Recognition of a Bilophila wadsworthia oxidoreductase by a minibinder

The target was a 2-oxoacid:acceptor oxidoreductase family protein from Bilophila wadsworthia, possibly a single domain of it.

Target sequence: MKQYQIIIAGSGGQGIIVMGQMLARAALLEGRNAAQTQSYGIAQRGGFCAAEVITDEDEILFQQVERPDTVVVLGREAAERFACTPAPVIYDSDIIPFAGGGWIGLPLSTLATRAGNARASNAAGTGALVALTGMVRLESFLQALDGFKGAVREANIKAAQAGYAALMDLFHEGAPHGH

The starting design was a helical minibinder of 72 residues.

Starting sequence: MSEKLEKARELVRIAAQIRFKDDPEAYELVLDVVDDEELFEKFVELMKENNSSPAGLKKYAKELKEEKKKKQ

Backbone model:
Amino acid sequence: MKQYQIIIAGSGGQGIIVMGQMLARAALLEGRNAAQTQSYGIAQRGGFCAAEVITDEDEILFQQVERPDTVVVLGREAAERFACTPAPVIYDSDIIPFAGGGWIGLPLSTLATRAGNARASNAAGTGALVALTGMVRLESFLQALDGFKGAVREANIKAAQAGYAALMDLFHEGAPHGH
Amino acid sequence: MSEKLEKARELVRIAAQIRFKDDPEAYELVLDVVDDEELFEKFVELMKENNSSPAGLKKYAKELKEEKKKKQ
Repeated sequence: MKQYQIIIAGSGGQGIIVMGQMLARAALLEGRNAAQTQSYGIAQRGGFCAAEVITDEDEILFQQVERPDTVVVLGREAAERFACTPAPVIYDSDIIPFAGGGWIGLPLSTLATRAGNARASNAAGTGALVALTGMVRLESFLQALDGFKGAVREANIKAAQAGYAALMDLFHEGAPHGH
Repeated sequence: MSEKLEKARELVRIAAQIRFKDDPEAYELVLDVVDDEELFEKFVELMKENNSSPAGLKKYAKELKEEKKKKQ
């Protein structure tokens, strides 16, 4: 039995909930069960927002994430909220200057801008999460993103691919290069 | 070199814990390679060539661990 629990966290307006839905849809495309719930801070304008996603080969009895396998952090308020988490964190190093050891910094905003939409950093961060966890195949996640339309679809797909590749590059940076 | 290699080691350790949480044989094989100075450098190079798939990680860890046993 293989269950994954993840959190995508940022602010309202960053497409957090929709991106959590896309990740859940990717798991469904692979024939697994998925549940998605959401959290908001008290502030209504740009406050804390998180998508909680659970995937499982078996029935999901509790839909709240209690022990995340990974957290994606897309803003400073989310970084403060998860500052003491024992979970691995992928964060946007373009926005968050320091996160300490054990957090995995990627330039998610830069990757999104190069993909054609600065707002696609949620897709880039989730692409990196897919690379780290293997919870779904990248192809399944890209298929879920195909539900967006036009330039937004293209930017989300490119950003997800770039985020995935950026994490995979960290695995490879330790490889010997001779000199 | 040791700084980049240590970051990759930490990342592979995290990934193995997540990816193989229901496969303790694969987890143990990967950890044995991660904690070995000589084997891990070869392991990282194999990951670079093969995109670090879950099946690939298990396969390469097993092969490298078996090669070390033959040298002992």

The site on the target centred on a largely nonpolar surface formed by helical residues A131 to T133 and L167 to F171, together with P88 and I104. On one side lay Q3, Y4 and the acidic D69; on the other, the C-terminal stretch from H172 to P176. The binder met this surface mainly with its first and third helices. All structures and outcomes described here were computed, and none was measured experimentally. Each mutant was built on, and compared with, the best design up to that point, called the working design.

1. When R19Q was introduced into the starting design, predicted binding improved. In the binder's first helix, arginine had hydrogen-bonded to the backbone of target A131 and L132, and through its own backbone to target K2. Glutamine kept only the L132 bond but packed against T133. Although several contacts elsewhere also disappeared, the shorter, neutral amide may have suited this largely nonpolar edge better. The change was carried forward.

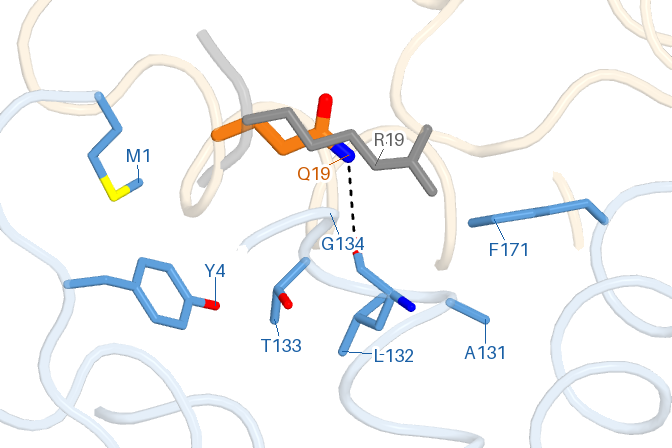
R19Q near target A131, L132 and T133, with the old side chain gray, the new one orange and target residues blue. Only one of the repeated predictions is pictured each time, with dashes for its possible hydrogen bonds; only those that persist from model to model count as bonds in the text.

2. The consequence of P54G was a predicted loss of affinity. Proline, in the loop after the binder's third helix, had rested on target A131, L132 and F171, whereas glycine only grazed A131 and F171. Removing the ring probably cost both nonpolar surface and loop rigidity, despite new contacts elsewhere. The mutant was set aside.

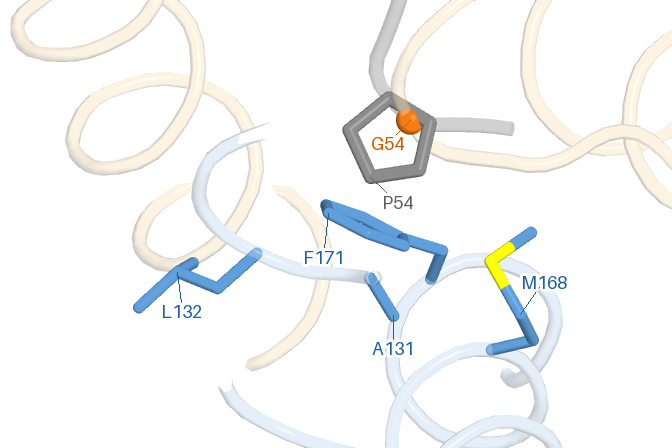
P54G with target A131, L132, M168 and F171.

3. K21P, E41K and N51E yielded a binder expected to grip the target less firmly. Lysine 21, in the loop after the first helix, had formed a salt bridge with target D69 and a hydrogen bond to the Q3 backbone. Proline could supply neither and lay against target M1, while binder Q19 lost its hydrogen bond. Positions 41 and 51 kept their contacts, making K21P the likeliest cause, though it was not tested alone. None was kept.

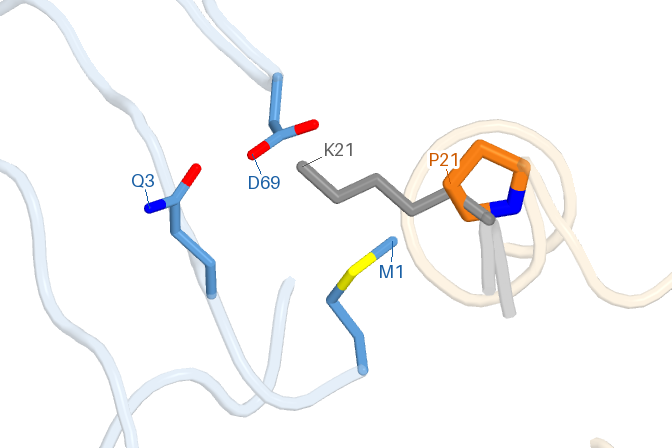
K21P with target M1, Q3 and D69.

4. The mutant carrying V12A, V44L and E45M was predicted to bind better than the working design. In the third helix, leucine 44 retained valine's contacts with target G174 and A175 and also reached F171, as binder M47 now did. Methionine 45 lay on target P176, as glutamate had, while alanine 12 in the first helix largely withdrew from F171. Nonpolar packing from the third helix plausibly helped, but the individual contributions could not be separated. All three were adopted.

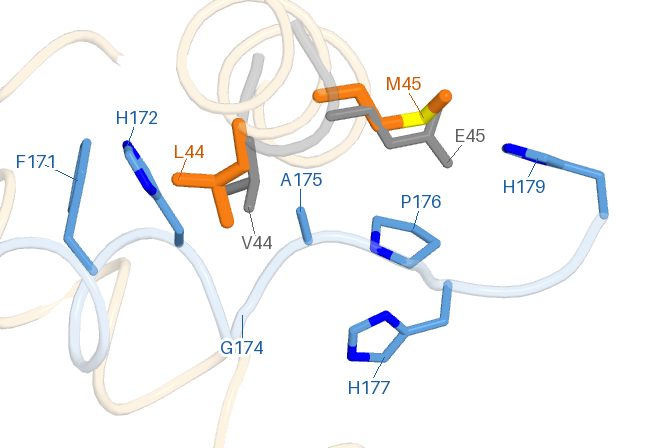
V44L and E45M beside target F171, H172 and the segment around P176.

5. Introducing E10S left predicted binding essentially unchanged. This first-helix glutamate had only brushed target G101 and G102, and serine made no lasting contact, suggesting that the position contributed little. The working design kept E10.

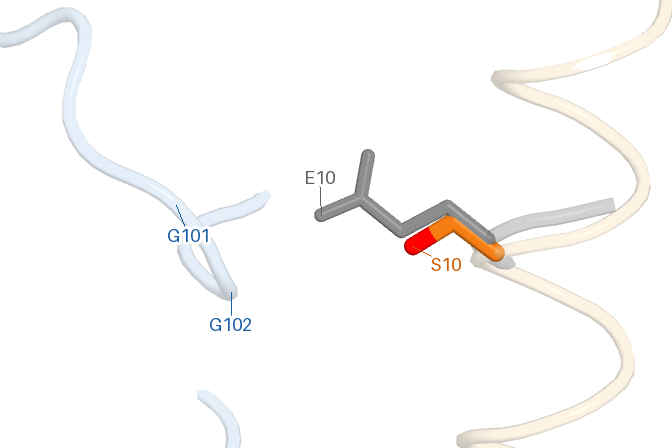
E10S near target G101 and G102.

6. Together, L11F, A12D and L57A brought a large loss in computed affinity. Phenylalanine 11 kept leucine's contacts with target I104, L132, L167 and F171 and added L170, but binder A8, I14 and I18 each lost a contact. Aspartate 12 placed a charge against target F171, and alanine 57, in the fourth helix, gave up a faint contact with that ring. Crowding or a poorly solvated charge could have been responsible. The changes were discarded.

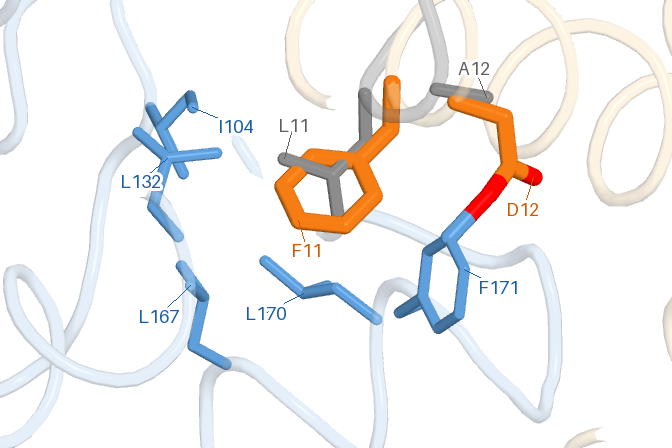
L11F and A12D with target I104, L132, L167, L170 and F171.

7. K7R with S52A gave a binder predicted to hold the target more firmly. In the first helix, arginine 7 packed against target L170, where lysine had made no steady contact. Loop residue 52 kept its backbone hydrogen bond to target H172, and binder P54 gained contact with L132. The arginine may have extended the interface, although neither change was examined separately. Both entered the working design.

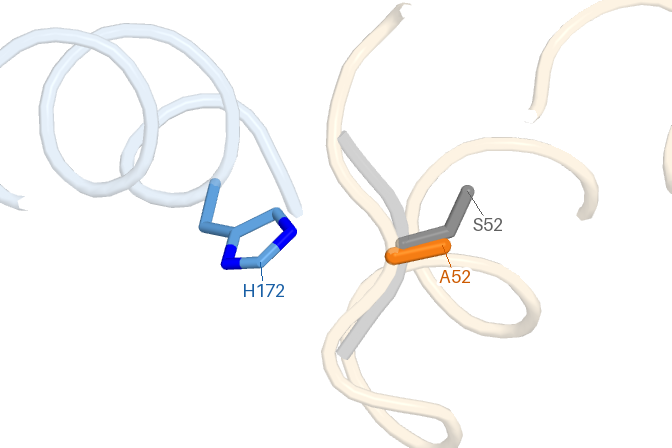
S52A beside target H172.

8. The A15L and K59R mutant was predicted to bind much worse. Alanine 15, in the first helix, had lain just within reach of target L132; leucine pressed on F171 instead. Binder R7 lost target L170, I18 lost D69, and A52 lost its bond to H172. Position 59, in the fourth helix, had no steady contact before or after, so suspicion fell on the added bulk at 15. Neither was retained.

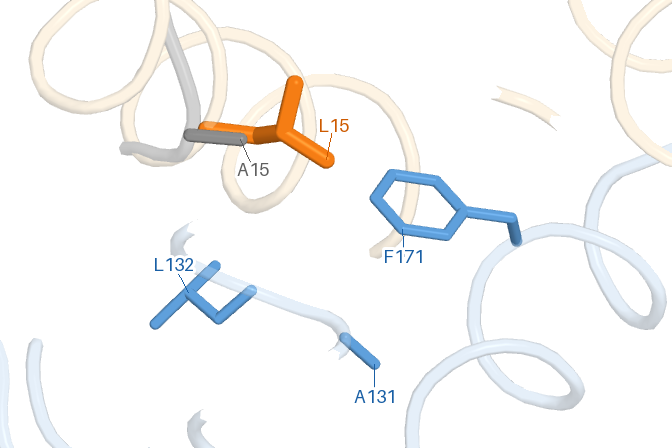
A15L with target A131, L132 and F171.

9. With L5V, N51I and P54I introduced, modelled binding weakened. Valine 5, in the first helix, gained contact with target G174, but isoleucine 51 lost asparagine's marginal contacts with M168 and H172. Isoleucine 54 touched only F171 where proline had also covered L132 and L167, and binder A52 and S53 lost contacts too. As with glycine, the result suggested that proline shaped this loop, though here other changes were involved. The working design stood.

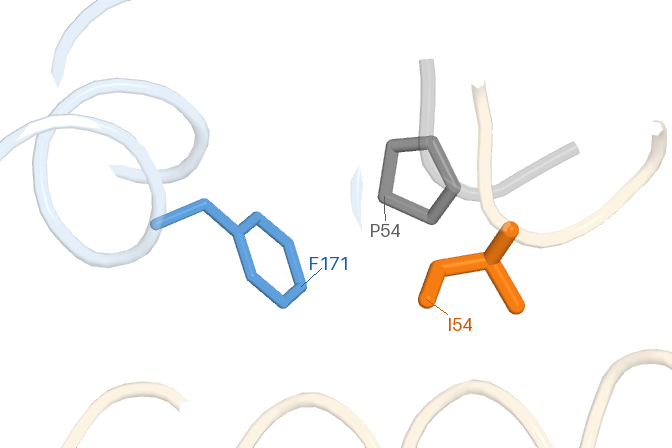
P54I beside target F171, with the old binder laid onto the new pose.

10. The combination of R7L, L11M and A52Y produced a steep fall in predicted affinity. Leucine 7 scarcely reached target L170, arginine's former partner, and methionine 11 exchanged I104 for L167. Tyrosine 52 packed on target M168 but lacked the backbone bond to H172, perhaps because its ring displaced the loop. No single cause could be assigned, and none of the changes was kept.

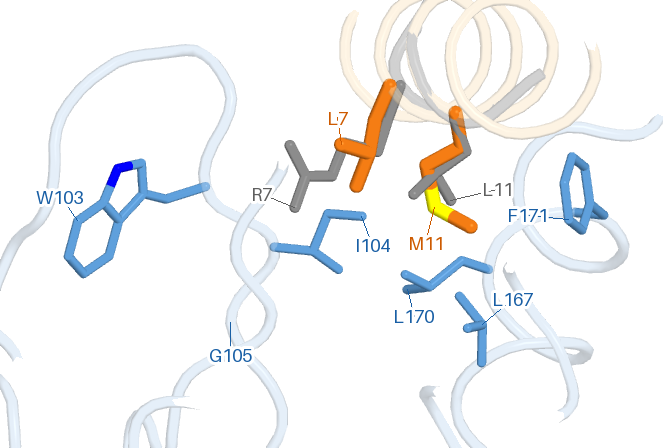
L11M and R7L near target I104, L167, L170 and F171.

11. A15L paired with N50K yielded a binder expected to grip far less firmly. Leucine 15 now packed on both target L132 and F171, yet binder I18, K21 and M47 lost contacts with target P88, D69 and F171, respectively. Position 50, in the third helix, made no stable contact as either residue, again implicating the leucine. The pair was dropped.

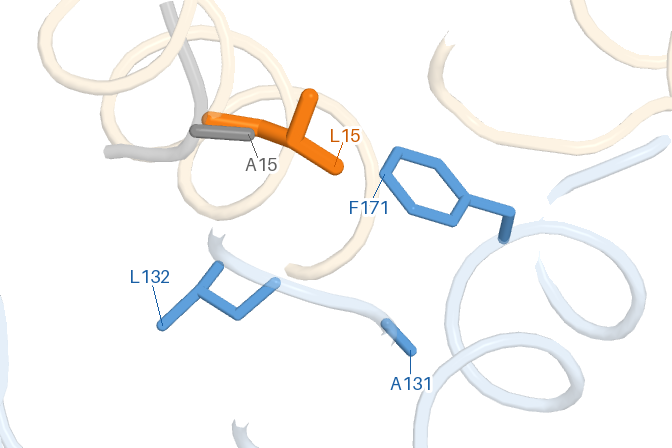
A15L, from the mutant with N50K, near target A131, L132 and F171.

12. The L11I, L44R and A52Q mutant was judged far worse in predicted binding. Isoleucine 11 kept target I104 and L170 but lost F171, and glutamine 52 lost the bond to H172. Arginine 44 gave up G174 while hydrogen-bonding to the backbone of target F171 and E173. These new bonds apparently did not compensate for what was lost. The mutant was not pursued.

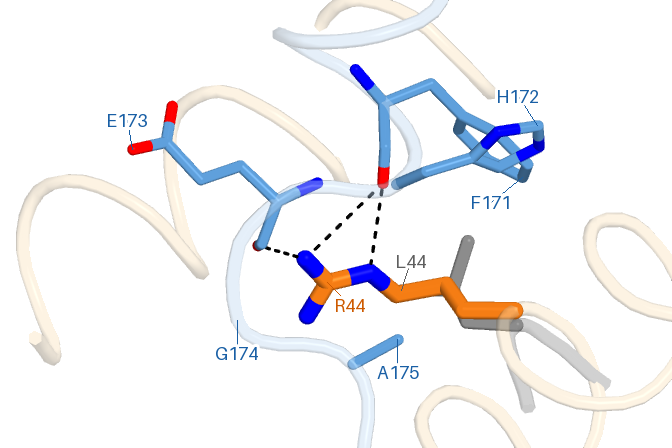
L44R with target residues F171 to A175.

13. When L11W, Q19G and M45H were introduced, computed binding weakened sharply. Tryptophan 11 touched the same target residues as leucine, though its bulk may have shifted the helix, since binder I18 lost target P88. Glycine 19 forfeited both the L132 hydrogen bond and the T133 contact, and histidine 45 moved from target P176 to H179. Any of these could have contributed, and all were set aside.

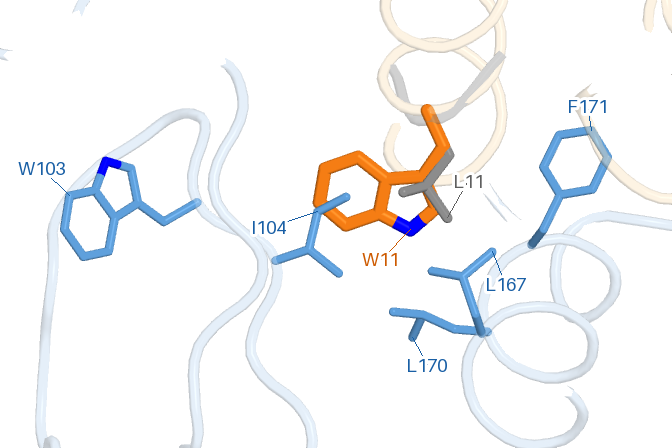
L11W with target W103, I104, L167, L170 and F171.

14. A15L alone caused a large predicted loss of affinity. Leucine again met target F171, while the binder's loop residues A52, S53 and P54 lost contacts with target H172, M168 and L132, respectively. This change was therefore enough to account for both earlier mutants containing it, probably because the space beside F171 was too tight for leucine. Alanine stayed.

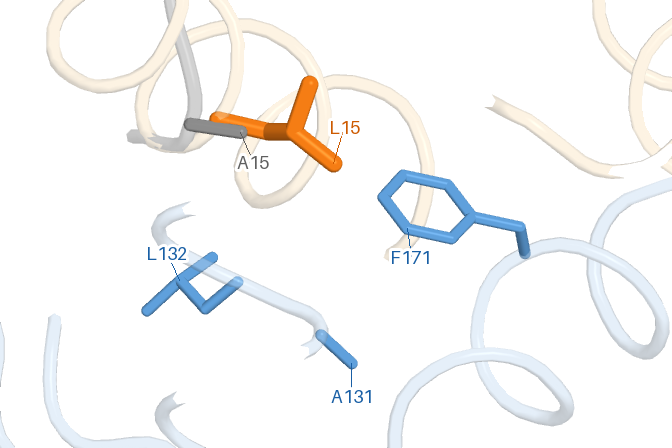
A15L as a single change, with target A131, L132 and F171.

15. K69A gave a binder expected to hold the target about as firmly as before. Neither lysine nor alanine at this position in the binder's fourth helix made steady contact with the target, consistent with the neutral result. The change was not adopted.

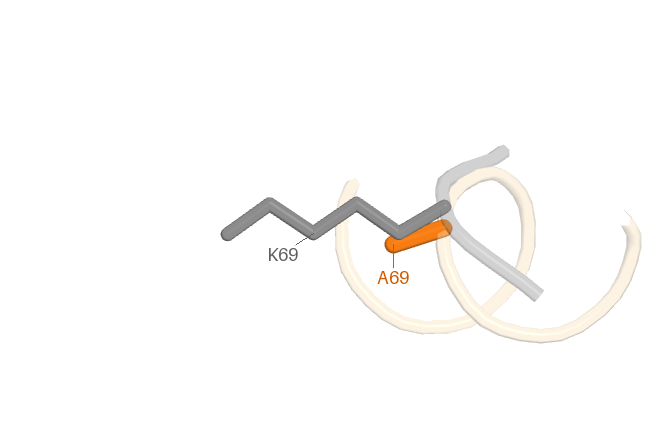
K69A, with no target residue close enough to be drawn.

The best design overall was mutant 7, carrying K7R, V12A, R19Q, V44L, E45M and S52A. It was predicted to bind far better than the starting design, with a confidently modelled interface.

Final sequence: MSEKLERARELARIAAQIQFKDDPEAYELVLDVVDDEELFEKFLMLMKENNASPAGLKKYAKELKEEKKKKQ

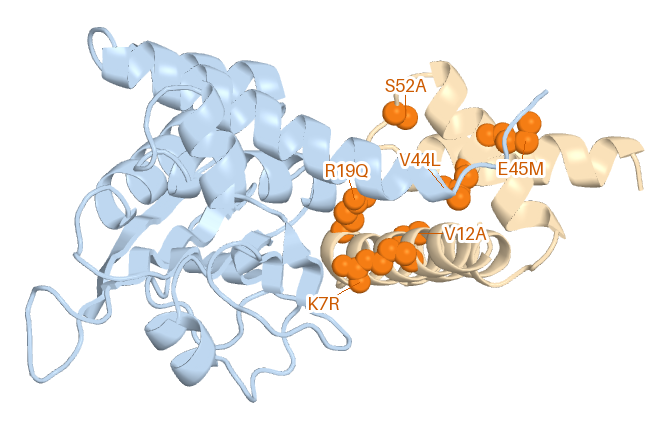
The final complex, with the target pale blue, the binder pale orange and side chains that differ from the start as orange spheres.

The predictions favored a closely fitted nonpolar surface around target F171, supplied by binder A8, L11, L44, M47 and P54, with I14 and I18 covering target P88 and L132. At the margins they favored glutamine at binder position 19 for the target's L132 backbone and lysine at 21 for its D69. Arginine at 7 and methionine at 45, against target L170 and P176, were supported only in combination with other changes. Binder positions 10 and 69 tolerated smaller residues.

The clearest preferences were to keep binder position 15 small and position 54 proline. Mutants that replaced L11, put a bulky residue at 52, or placed a charge at 12 or 44 also fared badly in the predictions, although each carried other changes. Added bulk near target F171 was best avoided wherever it came at the cost of neighboring contacts.